# Reshaping a helical minibinder against a Bacteroidota antitoxin

The surface covered on this Bacteroidota antitoxin is mostly helical, running from a pair of phenylalanines, across a tryptophan and isoleucine patch, to a basic edge. A 70-residue minibinder lays two helices over it. All structures and binding outcomes here are computed from models of the complex, not measured.

Target: MDNRIQKWLFDIKISIDEIESYFATERKDFFNYKSNTMLKRAIERDLEIIGEAVNRIIKTDPKYINKISSAKRIVGLRNQVIHAYDNISDENIWSIIIKHLPILNEEVDNLIKSQQK

Starting binder: MSSSSSSAARERRRDALNAEFLEKLDIADAILDSLEDNGKTDPEALEAYLKAYEKIKRAFADIHRRFKAL

In silico complex, binder last:
């Protein structure tokens, strides 16, 4: 594995762990998320880091698009954040948090472990 | 007639709204996948998906309004 890709996989892992830490003491609840501006901004920053890292991995080695199942959704979210074309919806971000990040976390863990052989 | 049961009833209504929200969220997620897979290659599909997404956004606004009324 390219050393840059390994670094970006760890960046993704760190950012996912940080998002999960925000919910360590409370259940994941969309309405609490929607009303908490500080939480929303913290998560958006972490998702921007994740989206950039995924984008860099795929640009470096395109075969990774098949190993990161939510790559298009996660990179597409970063583009929506950057481009005000379709205002960032709390609902779209919440779908990524509850559905796509758990899948990405498992995929990144498996990719990291496969390099430690 | 005790007001103490109103908190439990409000929590149950909140949980029901959350379940309804999650159902709409799955629909929105599927529309966004279709937009990313097909919307760039077919302008009529793009228009249909964006229209469907706007309908789902209005459903989210209705759910949020009902949550605030709890």
């Amino acid at each position: 594995m390219d050393n840059r890709i390994q670094k970006w996989l760890f960046d993704i892992k760190i950012s996912i762990d940080e998002i999960e830490s925000y919910f360590a003491t409370e259940r994941k609840d969309f309405f609490n998320y929607k009303s908490n501006t500080m939480l929303k901004r913290a998560i958006e920053r972490d998702l921007e880091i994740i989206g950039e890292a995924v984008n860099r991995i795929i640009k470096t080695d395109p075969k990774y698009i098949n190993k990161i199942s939510s790559a298009k959704r996660i990179v597409g979210l970063r583009n929506q954040v950057i481009h005000a074309y379709d205002n960032i919806s709390d609902e779209n971000i919440w779908s990524i948090i509850i559905k796509h990040l758990p899948i990405l976390n498992e995929e990144v863990d498996n990719l990291i472990k496969s390099q430690q052989k | 007639m005790s007001s103490s049961s109103s908190s439990a009833a409000r929590e149950r209504r909140r949980d029901a709204l959350n379940a309804e929200f999650l159902e709409k969220l799955d629909i929105a997620d599927a529309i966004l996948d279709s937009l990313e897979d097909n919307g760039k290659t077919d302008p009529e599909a793009l228009e249909a998906y964006l229209k469907a997404y706007e309908k789902i956004k209005r459903a989210f606004a209705d759910i949020h309004r009902r949550f605030k009324a709890l």

## Design 1: L25H+L32T+E36Y

On binder helix 1, L25 rests against target E91, W94, S95 and I98, L32 against target R73 and N92, and E36 pairs with R73. The prediction is that this variant will lose much of its affinity. No reliable pose emerges to explain why, though polar replacements for both leucines plausibly cost hydrophobic burial.

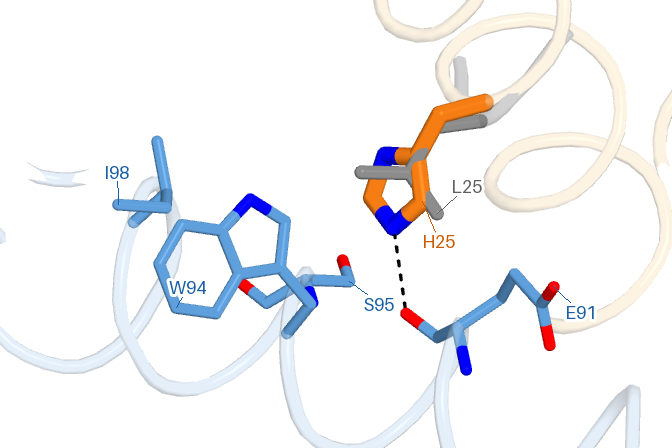
L25H beside target E91, W94, S95 and I98, with the old side chain gray, the new one orange and target residues blue. Throughout, dashed lines are the polar contacts of just the one model drawn; a bond that most other predictions lack is treated as absent in the text.

## Design 2: R14Y+F21L+E36D

Binder R14 bonds to target D29 and N32, F21 spans target F30, E91 and W94, and E36 holds target R73. By the model, this variant should bind less tightly than the running best. The pose shifts: Y14 lies on target R27, L21 keeps only F30, and D36 grazes target K72. Shorter reach at 21 or 36 may be responsible.

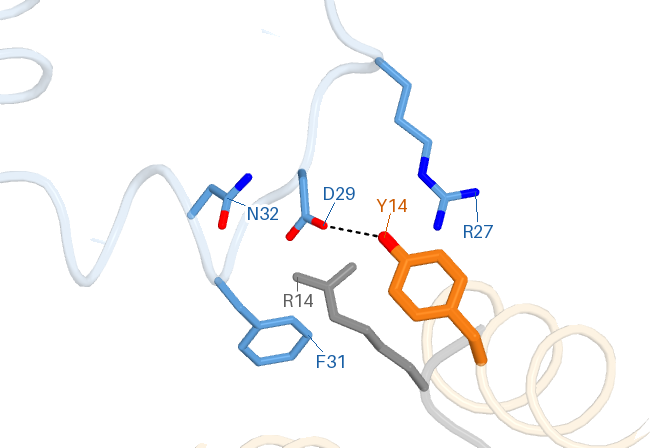
R14Y with target R27, D29, F31 and N32.

## Design 3: A59E

Binder A59, on helix 2, has no lasting contact with the target. The variant behaves as an improved binder in the model and becomes the running best. E59 finds no partner either, so the effect is presumably indirect. Binder Y53 and K57 now meet target I88, and Y53 hydrogen-bonds to target N92, which binder L32 releases.

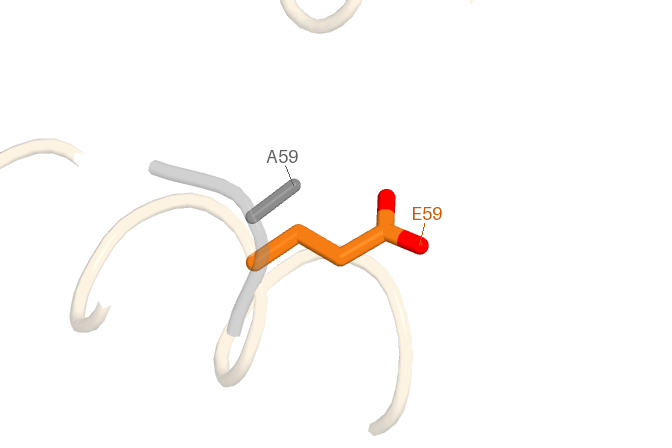
A59E, with no target residue near enough to draw.

## Design 4: F21R+L32Y+K57L

Binder F21 covers target F30, E91 and W94, while L32 and K57 touch target R73 and I88 respectively. The substitutions severely compromise predicted affinity. The binder cannot be placed with confidence; a charge forced onto the aromatic patch is one possible cause.

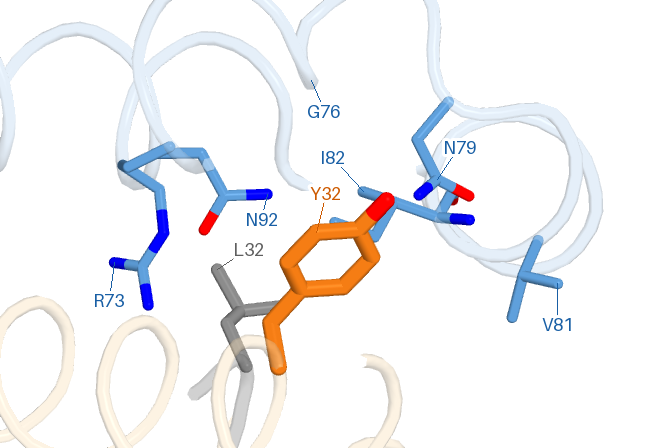
L32Y, overlaid on the earlier pose, near target R73, V81, I82 and N92.

## Design 5: L25K

Binder L25 nestles among target E91, W94, S95 and I98. Set against the running best, the variant shows far inferior computed binding. There is no trustworthy pose, but this substitution stands alone, so position 25 matters. Burying lysine's charge beside tryptophan and isoleucine is probably too costly.

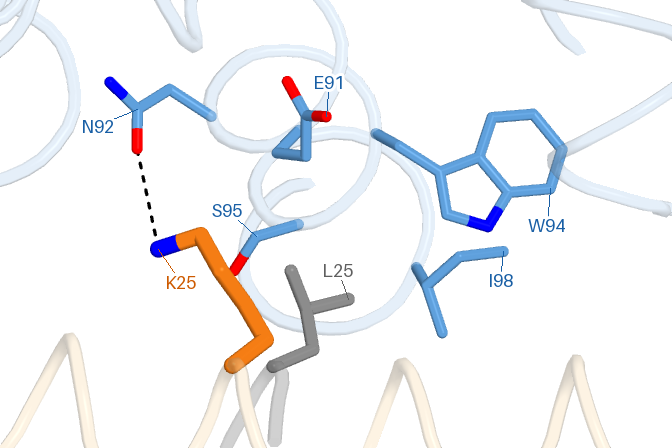
L25K with target E91, N92, W94, S95 and I98.

## Design 6: D26I+L32P+L50F

Binder D26 has no regular partner, L32 leans on target R73, and L50, on helix 2, meets target Y85. This variant is predicted to lose a great deal of affinity. None of the new residues holds a contact, and binder Y53 loses its bond to target N92. Proline, lacking an amide hydrogen, may distort helix 1.

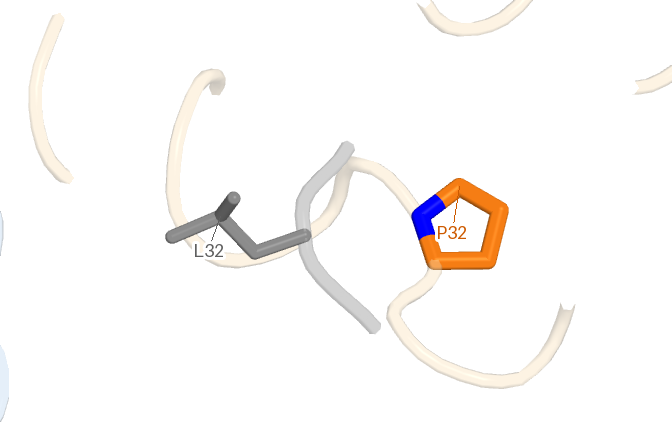
L32P, with the old binder overlaid on the new pose and no target residue near enough to draw.

## Design 7: R14T+F21N+L25Y

Binder R14 engages target D29 and N32, while F21 and L25 share the patch around target W94. The variant should, as modelled, bind far less tightly. T14 meets target F31, N21 only brushes F30 and F31, and Y25 stays on the patch but loses I98. New polar bonds from binder N18 and D26 apparently cannot repay the lost packing.

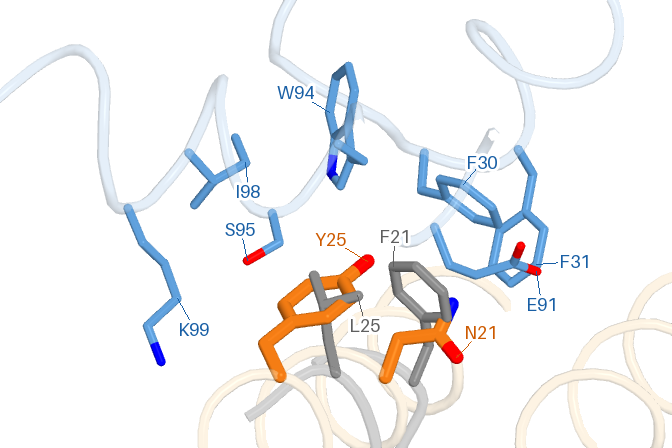
L25Y+F21N near target F30, F31, E91, W94 and I98.

## Design 8: D33Y+E36D+F67Y

Binder D33 and E36 form salt bridges with target R73, and F67, near the end of helix 2, sits on target F31. The variant behaves as a compromised binder in the prediction. Y67 keeps F31 and Y33 lies against target R73 and H100, but D36 disengages. Losing the charge pairing with R73 is a likely cost.

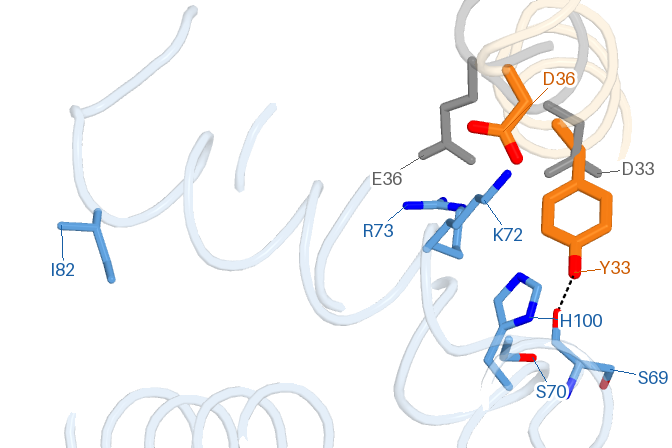
D33Y+E36D near target K72, R73, I82 and H100.

## Design 9: N18L+E36M

Binder N18, on helix 1, skims target F31, and E36 pairs with target R73. The substitutions boost predicted affinity and join A59E in the running best. L18 settles against target D29 and F31, while M36 lies along R73. That salt bridge is evidently dispensable here, and nonpolar packing may explain the gain, though neither change is isolated.

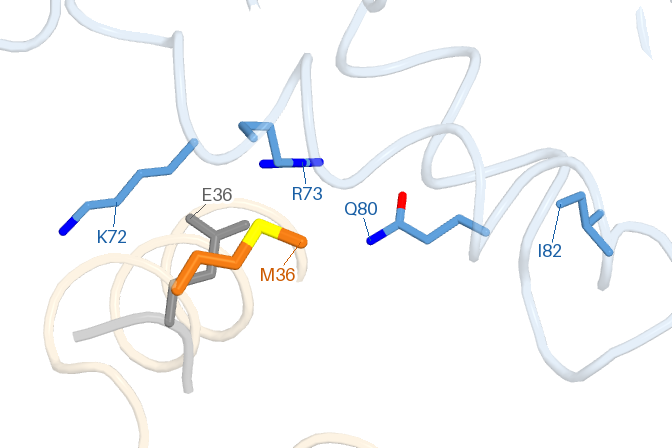
E36M with target K72, R73, Q80 and I82.

## Design 10: L25Y+L32N+H64Y

Binder L25 occupies the target's W94 patch, L32 touches target R73, and H64, on helix 2, touches target K34. Compared with the running best, modelled binding proves far inferior. No dependable pose results, so the cause is uncertain, but the loss matches the earlier replacements of L25.

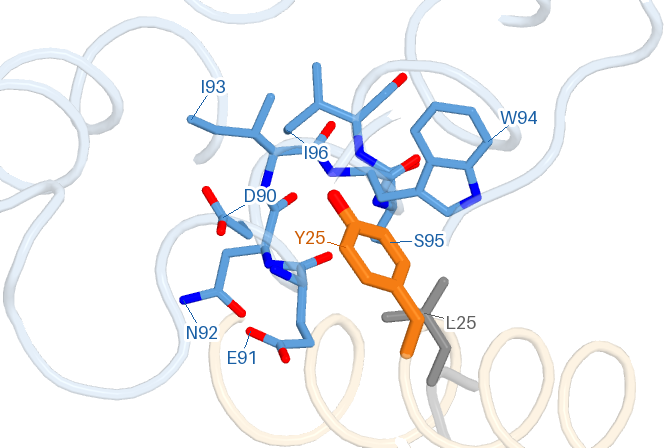
L25Y, overlaid on the earlier pose, near target E91, N92, W94 and S95.

## Design 11: D33Q+F60H

Binder D33 pairs with target R73, and F60, on helix 2, lies over target I88 and E91. The model says this variant will lose affinity heavily. Q33 still hydrogen-bonds to R73, but H60 scarcely reaches target F31 and E91, and binder Y53 and K57 lose their links to target N92 and I88 respectively. The missing charge and the smaller, more polar ring could each contribute.

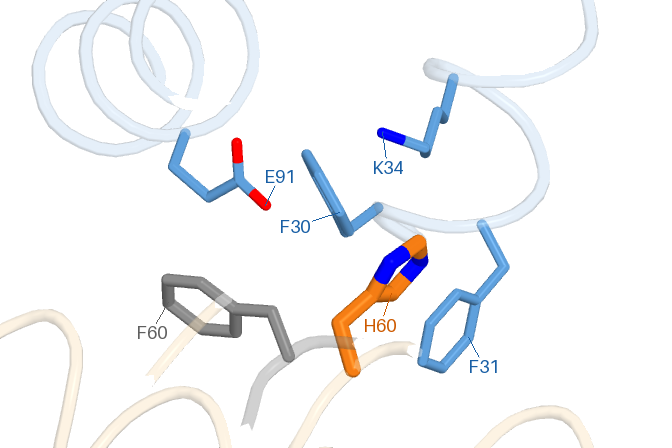
F60H, with the old binder overlaid on the new pose, near target F30, F31, K34 and E91.

## Design 12: A28N+L35I+N38F

Binder A28, L35 and N38, all on helix 1, make no persistent target contact. This variant should bind more tightly, according to the prediction, and becomes the running best. N28 hydrogen-bonds to target N92, I35 grazes target Y85, and F38 stays clear. Helix 2 leaves target I88, its Y53 and K57 bonding to target D86. These polar contacts may supply the gain, but no single substitution can claim it.

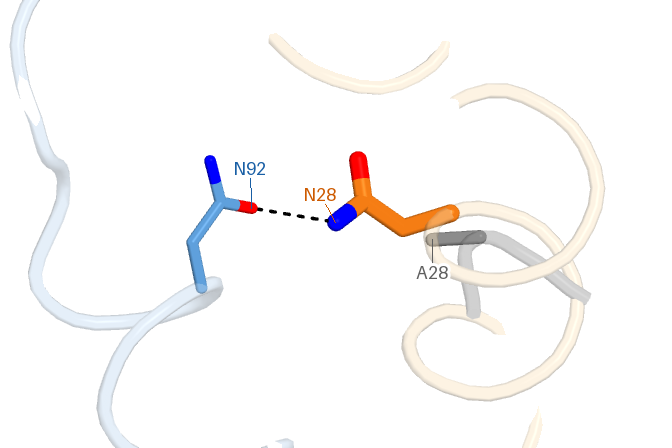
A28N with target N92.

## Design 13: K57R

Binder K57 forms a salt bridge with target D86. In the model, the variant behaves much like the running best, and lysine stays. R57 bonds to target S89 and E91 instead, while contacts elsewhere with target I82, Y85 and D86 lapse. It looks like an even trade.

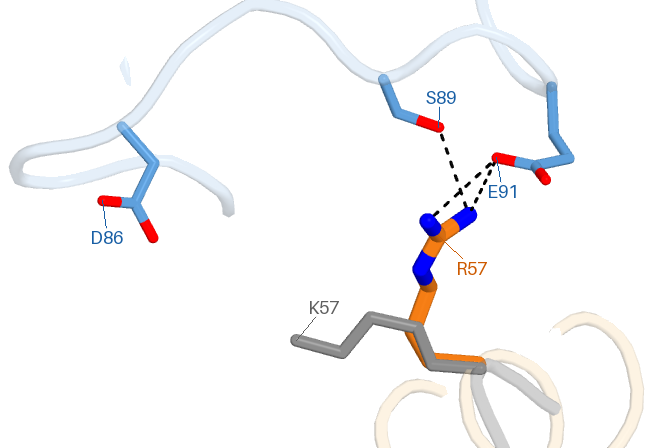
K57R with target D86, S89 and E91.

## Design 14: L17S

Binder L17, on helix 1, rests on target F31. The substitution sharply compromises computed affinity. S17 still touches the ring, but binder R14 leaves it, and binder M36 and Y53 lose links to target I82 and D86 respectively. A small hydroxyl side chain probably shields phenylalanine poorly, although the contacts only partly explain so large a drop.

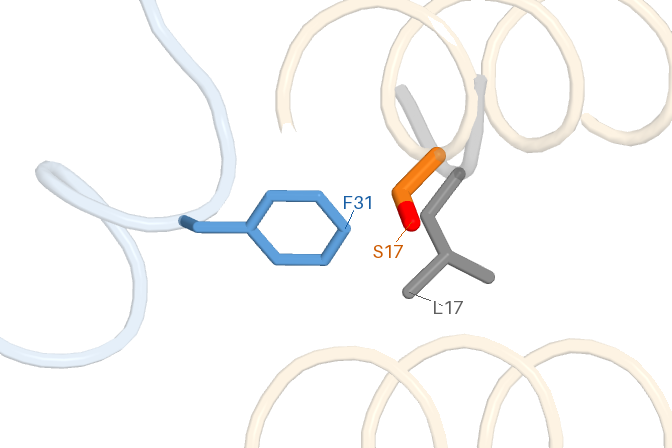
L17S with target F31.

## Design 15: E23R+H64T

Binder E23, on helix 1, has no consistent partner, and H64 lies against target K34. Set beside the running best, the variant's predicted binding is about the same, and it is not carried forward. R23 remains free and T64 keeps K34, suggesting that this contact needs no ring.

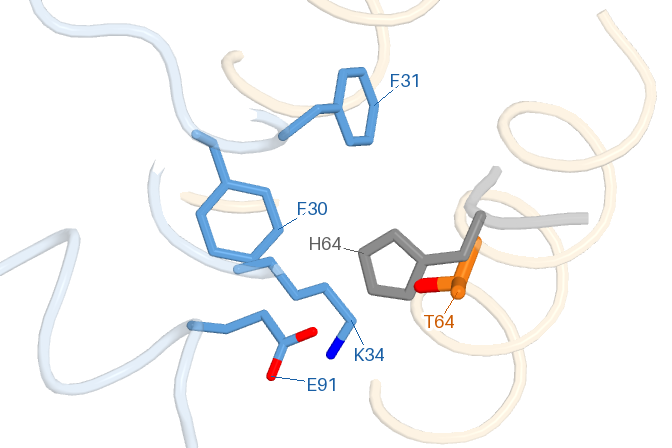
H64T with target F30, F31, K34 and E91.

## Design 16: D29E+H64T+F67G

The binder's own D29, on helix 1, forms salt bridges with target R73 and K99 and hydrogen bonds with S95 and H100. Binder H64 and F67 touch target K34 and F31 respectively. This variant is expected to lose much of its affinity. E29 retains those partners and T64 keeps K34, but G67 hardly reaches F31. Since H64T appears tolerated in design 15, suspicion falls on glycine, which removes packing and weakens helices, or on strain from the longer acid.

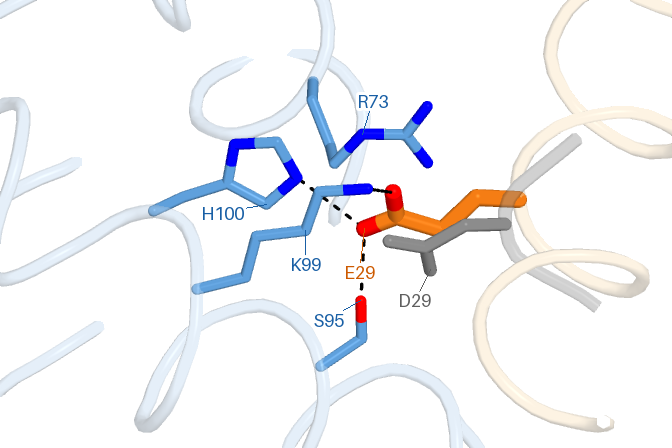
Binder D29E with target R73, S95, K99 and H100.

## Design 17: R14Y+F67V

Binder R14 bonds to target D29 and N32, sits near the like-charged target R27, and shares target F31 with binder F67. The substitutions essentially spare predicted affinity, and the running best stands. Y14 hydrogen-bonds to target D29 and covers F31, which V67 also touches; binder F21 joins that ring as L17 leaves. Keeping F31 covered seems to matter more than which residues do it.

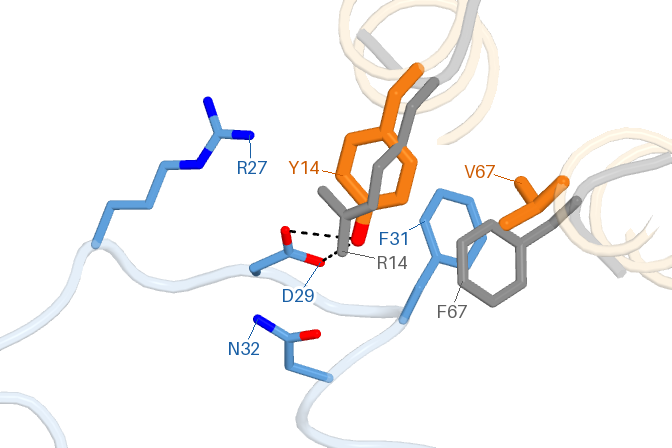
R14Y+F67V with target R27, D29, F31 and N32.

## The overall best

Design 12 is the overall best, carrying N18L+A28N+L35I+E36M+N38F+A59E. Its interface is confidently modelled, and its predicted binding is far better than that of the starting binder.

Final binder: MSSSSSSAARERRRDALLAEFLEKLDINDAILDSIMDFGKTDPEALEAYLKAYEKIKREFADIHRRFKAL

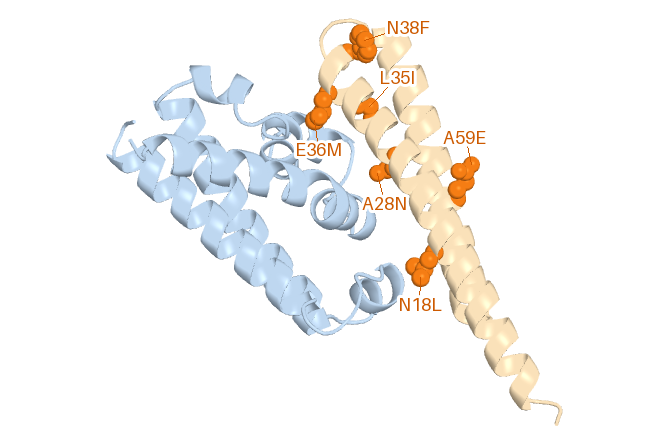
The whole final complex, with the target pale blue, the binder pale orange and side chains that differ from the start as orange spheres.

## What this target wants

The predictions favor hydrophobic cover for the target's aromatic residues. The cleanest evidence is for binder leucines at 25, against target W94 and I98, and at 17, against target F31. Combined substitutions also point to phenylalanines at binder 21 and 60 and leucine at 18.

Around that core, the favored design sets binder aspartates 29 and 33 against the basic edge at target R73, with methionine at 36 alongside. Binder N28, Y53 and K57 supply polar partners for target N92 and D86, and binder E59 helps without steady contact. Binder positions 14, 23, 57, 64 and 67 allow some variation.

The predictions disfavor serine at binder 17 and lysine at 25. Less certainly, because the changes come in groups, they also warn against rings at 25, polar residues at 21 or 60, removing the acid at 33, a short acid at 36, replacing L32, and proline or glycine within the helices.